Stepwise substitution of a nanobody against a YokE-like PH domain-containing protein

The target sequence came from a YokE-like PH domain-containing protein of Mycoplasmatota: MKIVDMIKQVEVKEQKTLSNPFKIGILPNDGGIIVGFPEAILEFDEDCFTIYTFDGLVKLVYEGFKFKFSFDDIKEVELGKYNFKDRYMKVVFDDDKFIAFNYHEKNKKYPNQAINMAKFFDLIERLSNN

The starting binder was a nanobody of 122 residues: QVQLQESGGGLVQAGGSLRLSCAASGSISRIYSMGWYRQAPGKEREFVATIYRNGYTSYADSVKGRFTISRDNAKNTVYLQMNSLKPEDTAVYYCAVTSGSRDYRPNEPDYWGQGTQVTVSS

The site comprised a target loop bearing Ile33, Val35 and Phe37, a stretch running from Phe65 into a strand at Lys66 and Phe67, and outlying aspartates. All three binding loops of the nanobody (CDR1, CDR2 and CDR3) reached it. Residues are numbered sequentially along each chain, without an antibody numbering scheme.

All structures and binding outcomes were computed, and none was measured. Each step altered the parent sequence, meaning the best binder up to that point.

1. The first step combined p.Tyr52Ser in CDR2 with p.Arg105Lys in CDR3. Tyr52 had rested against target Val35, while Arg105 had no stable contact. The target was predicted to be bound less well than by the parent sequence. No reliable binding geometry emerged; possibly serine was too small to cover the valine.

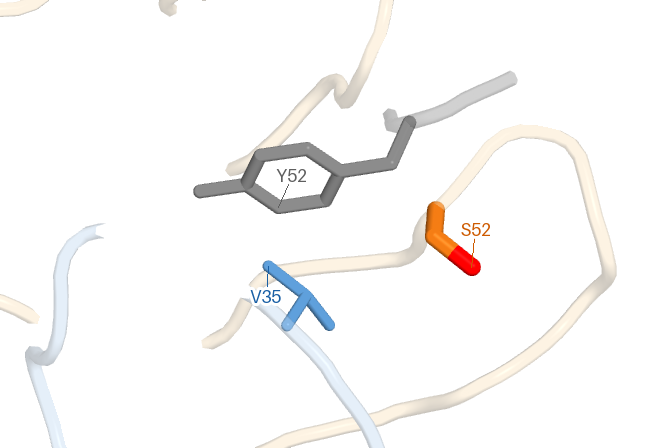
Close-up of p.Tyr52Ser near target Val35, with the old side chain gray, the new one orange and the target's residues blue. These views use one predicted model apiece and draw its polar contacts as dashes; some don't hold up in repeat predictions, and the text doesn't count them.

2. Next, p.Tyr32Asn (CDR1) accompanied p.Arg53Trp (CDR2). Tyr32 had lain against target Phe37, Phe65 and Phe67; Arg53 had touched Phe65 and formed a salt bridge with target Asp55. Compared with the parent sequence, this binder lost predicted affinity. Its placement was uncertain, perhaps because asparagine could not replace the aromatic packing.

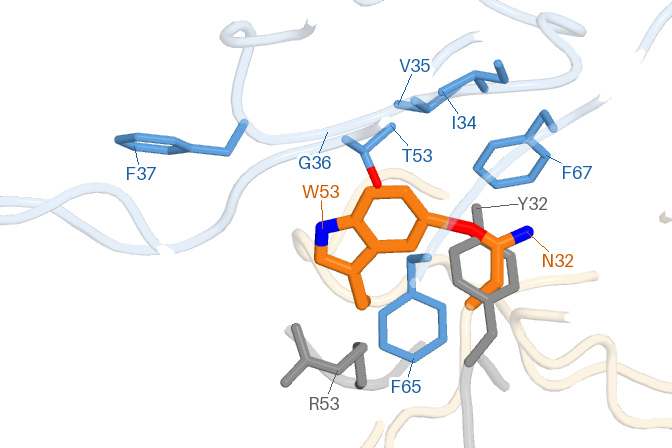
Substitutions p.Arg53Trp and p.Tyr32Asn with target Phe37, Phe65 and Phe67.

3. In CDR3, p.Gly100Phe replaced a glycine grazing target residues 64 to 66, and p.Arg102Lys an arginine against the like-charged target Lys66. The pair reduced predicted affinity. No dependable pose resulted, although the added ring may have crowded the site.

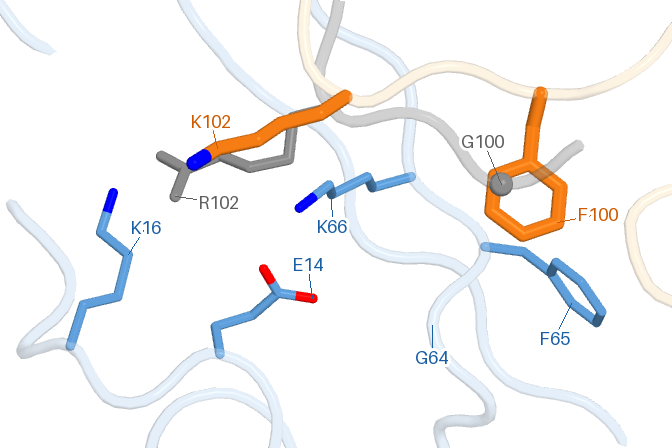
Substitutions p.Gly100Phe and p.Arg102Lys with target Gly64, Phe65 and Lys66.

4. The CDR1 substitution p.Arg30Tyr changed a residue that only brushed target Phe65. Computed affinity worsened. The complex could not be modelled confidently, and so slight an original contact did not explain the loss.

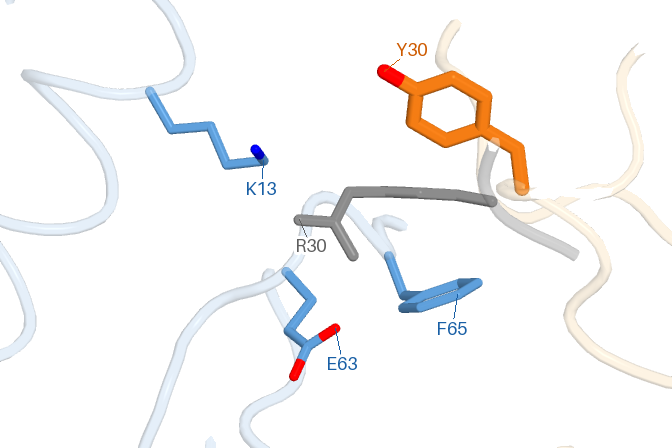
Substitution p.Arg30Tyr with target Lys13, Glu63 and Phe65.

5. This step paired p.Arg102Tyr, beside target Lys66, with p.Asn107Gly, at a CDR3 residue hydrogen-bonded to target Asp95. The target was predicted to be bound better, and both substitutions were kept. Tyr102 packed against target Ile33 and Phe67 and formed backbone hydrogen bonds with Lys66 and Lys68, while Gly107 reached Asp95 through its backbone. Relief of charge repulsion plausibly helped, although neither substitution was tested alone.

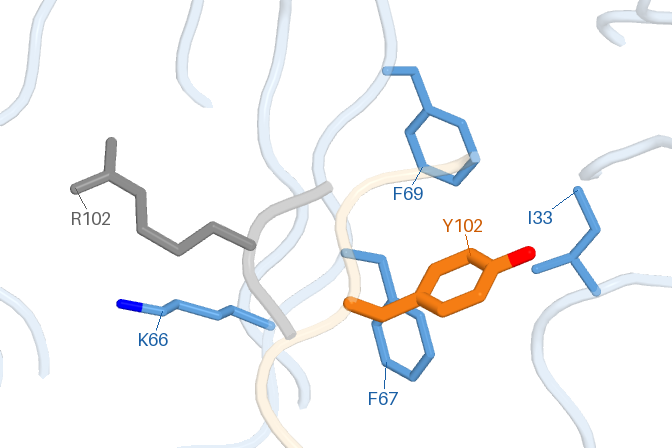
Substitution p.Arg102Tyr, the old binder overlaid on the new pose, with target Ile33, Lys66 and Phe67.

6. The substitutions p.Tyr52Gly and p.Arg53Asn replaced the side chains meeting target Val35, Asp55 and Phe65. Relative to the parent sequence, the binder showed a large loss of predicted affinity. It had no trustworthy pose; shortening both residues probably deprived CDR2 of support.

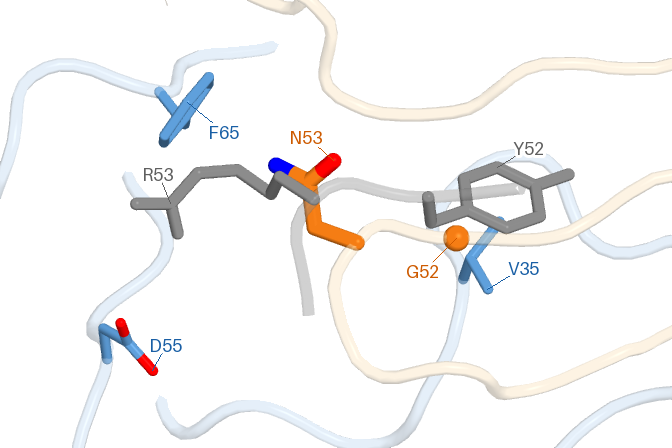
Substitutions p.Arg53Asn and p.Tyr52Gly with target Val35, Asp55 and Phe65.

7. In CDR2, p.Asn54Arg altered a residue that by then only skimmed target Val35 and Gly36. The substitution reduced modelled affinity. No convincing complex was obtained, leaving the cause unclear.

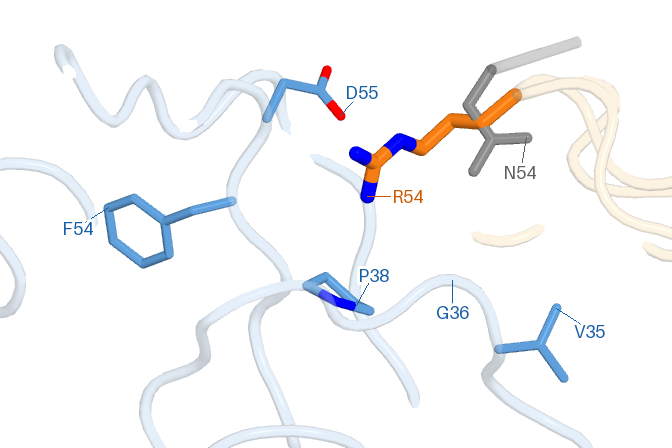
Substitution p.Asn54Arg with target Val35, Gly36 and Asp55.

8. Here p.Ser58Arg changed a CDR2 residue without lasting contacts, and p.Asp103Glu a CDR3 residue against target Lys68. Predicted affinity improved, and both entered the parent sequence. Arg58 reached target Gly31, Glu103 stayed against Lys68, and binder Tyr104 gained target Asp73 and Lys97 while losing Ile33 and Asp95. Either longer side chain might have helped the loops settle.

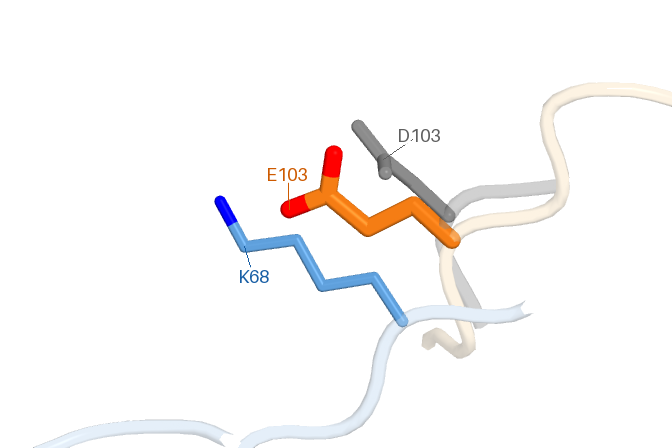
Substitution p.Asp103Glu with target Lys68.

9. The substitution p.Ser29Asp, at a CDR1 position lacking steady contacts, accompanied p.Tyr102Val, which removed a ring from target Ile33, Phe67 and Phe69. The target was predicted to be bound about as well as by the parent sequence, which was retained. Asp29 and Val102 made only glancing contacts, but binder Glu103 gained a salt bridge to target Lys68, and binder Arg58 a hydrogen bond to target Gly32. These may have compensated, or the ring may have been dispensable.

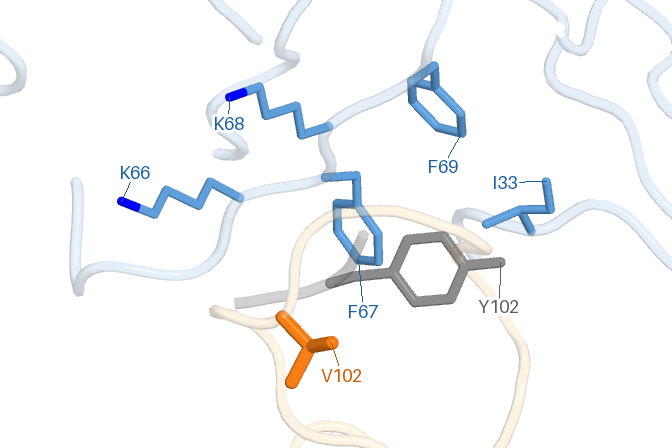
Substitution p.Tyr102Val with target Ile33, Phe67 and Phe69.

10. With p.Gly100Lys, a side chain was added where the binder's backbone bonded to that of target Lys66. This binder showed lower computed affinity than the parent sequence. Lys100 kept that bond, touched target Gly64 and Phe65, and hydrogen-bonded to the backbone of target Glu63. Bulk or positive charge near Lys66 may have outweighed these additions.

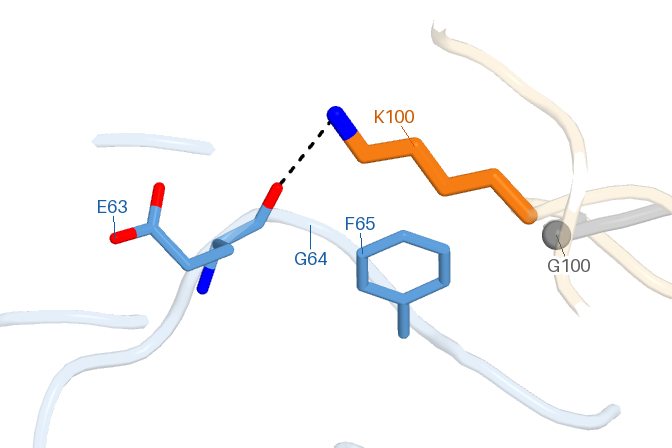
Substitution p.Gly100Lys with target Glu63, Gly64 and Phe65.

11. Next, p.Arg53His replaced the arginine meeting target Asp55 and Phe65, and p.Pro106Gly a CDR3 proline against target Asp73. The pair enhanced predicted affinity and was carried forward. His53 lacked the salt bridge but packed against target Gly36, Phe37 and Phe65, while Gly106 scarcely reached the target. A compact ring may have suited this aromatic patch, or CDR3 may have benefited from flexibility.

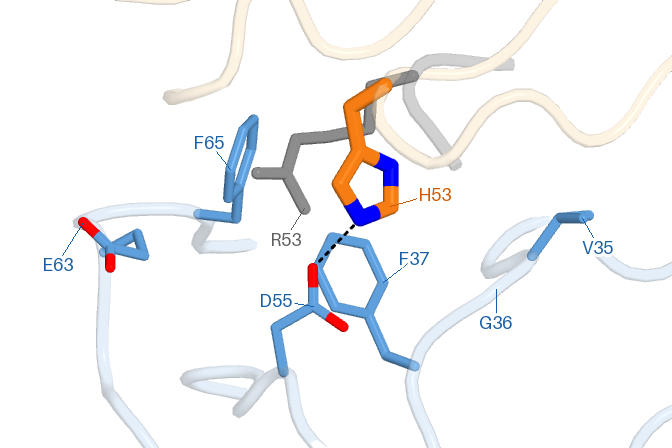
Substitution p.Arg53His with target Phe37, Asp55 and Phe65.

12. This step joined p.Arg30Ile to p.Tyr104Ser. Arg30 had come to engage target Glu63 and Phe65, while Tyr104 sat among target Ile33, Phe69, Asp73, Phe93 and Lys97. Computed affinity worsened sharply. Ile30 retained only Phe65, and Ser104 only Phe69 and a backbone bond to target Lys68. The vacated space and the lost Glu63 contact could both have contributed.

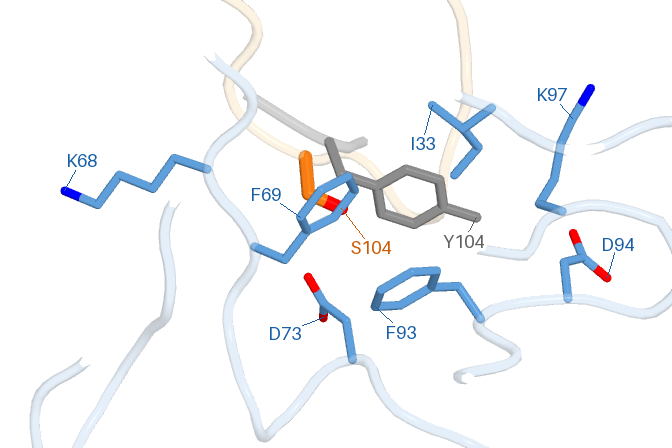
Substitution p.Tyr104Ser with target Ile33, Phe69 and Phe93.

13. The substitutions p.Tyr32Pro and p.Tyr52His came together. Tyr32 had combined aromatic packing with hydrogen bonds to the backbone of target Ile33 and Val35, and Tyr52 had covered Val35. The target was predicted to be bound far less well than by the parent sequence. The binder could not be placed reliably; proline presumably could reproduce neither role of Tyr32, although its effect was not isolated.

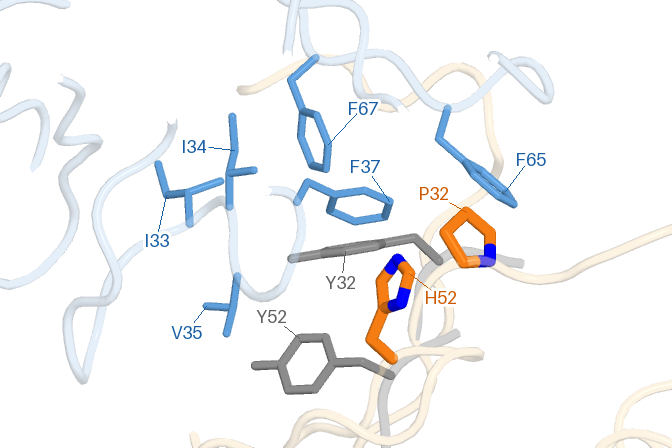
Substitutions p.Tyr32Pro and p.Tyr52His with target Val35, Phe37 and Phe67.

14. In CDR3, p.Ser101Asp changed a residue lying against target Lys66. This binder gained predicted affinity and became the parent sequence. Asp101 kept the contact, and binder Tyr102 regained target Ile33 and Phe69. Attraction between opposite charges was a likely contributor, although no salt bridge with Lys66 appeared.

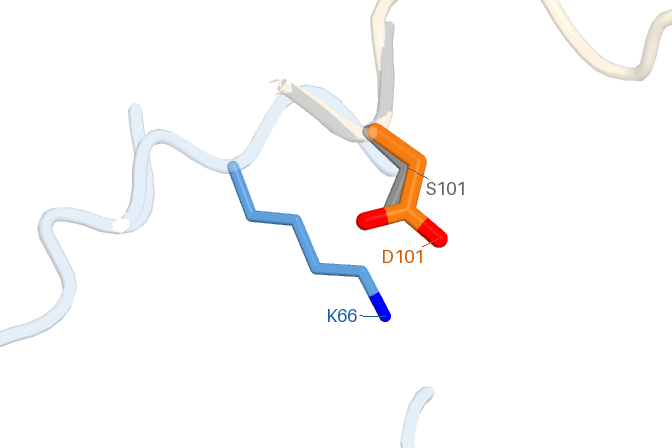
Substitution p.Ser101Asp with target Lys66.

15. The reversions p.Tyr102Arg and p.Glu103Asp altered residues lying along the target strand from Lys66 to Phe69. They greatly reduced modelled affinity. Asp103 still met target Lys68, but Arg102 lost the packing and backbone bonds. Since valine had been tolerated there, repulsion by the target's lysines seemed a likelier cause than loss of the ring alone.

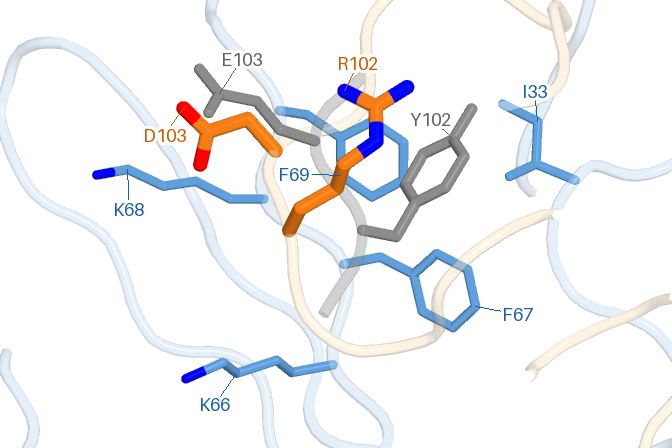
Substitutions p.Tyr102Arg and p.Glu103Asp with target Lys66, Phe67 and Lys68.

16. On its own, p.Tyr104Met replaced the ring amid target Ile33, Phe69, Asp73, Phe93 and Lys97. Predicted affinity fell steeply. Met104 kept the backbone bond and both phenylalanines but lost the rest, suggesting that hydrophobicity could not replace tyrosine's shape and polar tip.

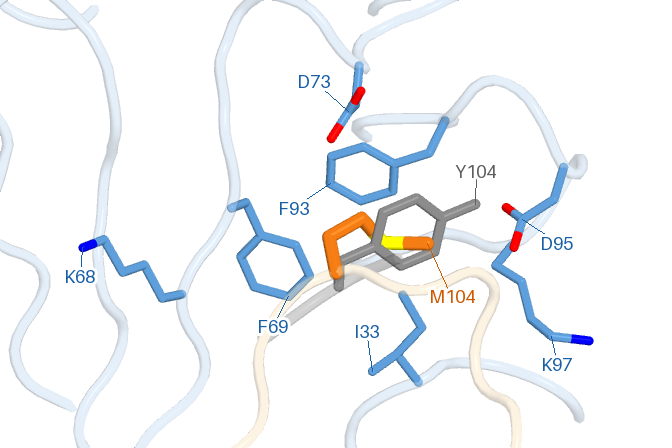
Substitution p.Tyr104Met with target Phe69, Asp73, Phe93 and Lys97.

17. The substitution p.Tyr104Ile removed the same ring, while p.Arg30Gln replaced an arginine now salt-bridged to target Glu63. The target was predicted to be bound much more weakly than by the parent sequence. Gln30 merely grazed target Gly64, and Ile104 packed only against target Phe67 and Phe69. A new salt bridge from binder Glu108 to target Lys97 apparently could not compensate.

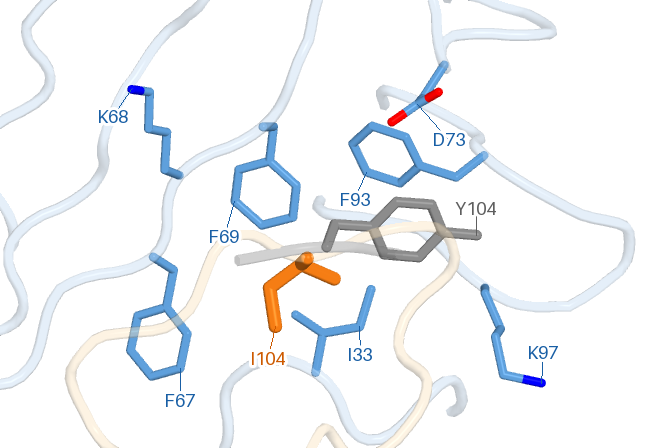
Substitution p.Tyr104Ile with target Phe67, Phe69 and Phe93.

18. With p.His53Met, a flexible chain replaced the ring against target Phe37 and Phe65. Compared with the parent sequence, the binder showed a large loss of computed affinity. Met53 reached only Phe65, suggesting that histidine's fit against both rings mattered.

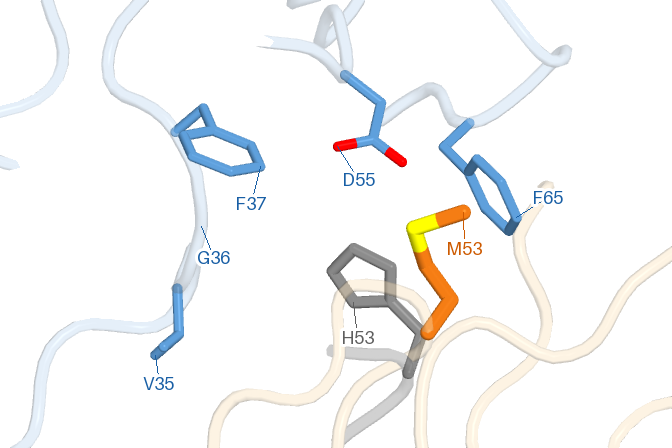
Substitution p.His53Met with target Phe37 and Phe65.

The best design arose in step 14 and carried p.Arg53His, p.Ser58Arg, p.Ser101Asp, p.Arg102Tyr, p.Asp103Glu, p.Pro106Gly and p.Asn107Gly. Its interface was modelled confidently, and its predicted binding was far better than that of the starting binder.

Its sequence was: QVQLQESGGGLVQAGGSLRLSCAASGSISRIYSMGWYRQAPGKEREFVATIYHNGYTRYADSVKGRFTISRDNAKNTVYLQMNSLKPEDTAVYYCAVTSGDYEYRGGEPDYWGQGTQVTVSS

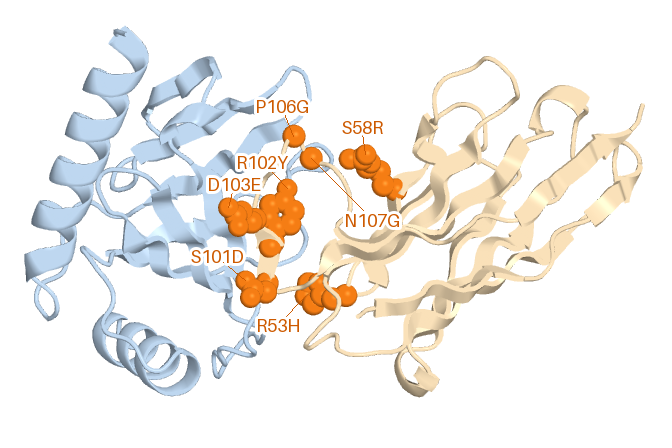
The final complex, with the target pale blue, the binder pale orange and side chains differing from the start as orange spheres.

Overall, the predictions favored a binder that covered the target's phenylalanines and paired its CDR3 backbone, at positions 100, 102 and 104, with target Lys66 and Lys68. Single substitutions gave the clearest support to tyrosine at binder position 104, a compact histidine ring at 53 and glycine at 100. Arginine was preferred at 30, where it came to meet target Glu63. Binder Tyr32 on the aromatic patch and Tyr52 on target Val35 also appeared worth keeping, although they were changed only in paired substitutions; binder Tyr56, also on Val35, went untested.

Beside the target's lysines, the predictions favored acidic residues at binder positions 101 and 103 and an uncharged one at 102. They disfavored positive charge at 100 or 102, arginine at 54, and replacement of the rings at 32, 52, 53 and 104 with smaller or aliphatic side chains.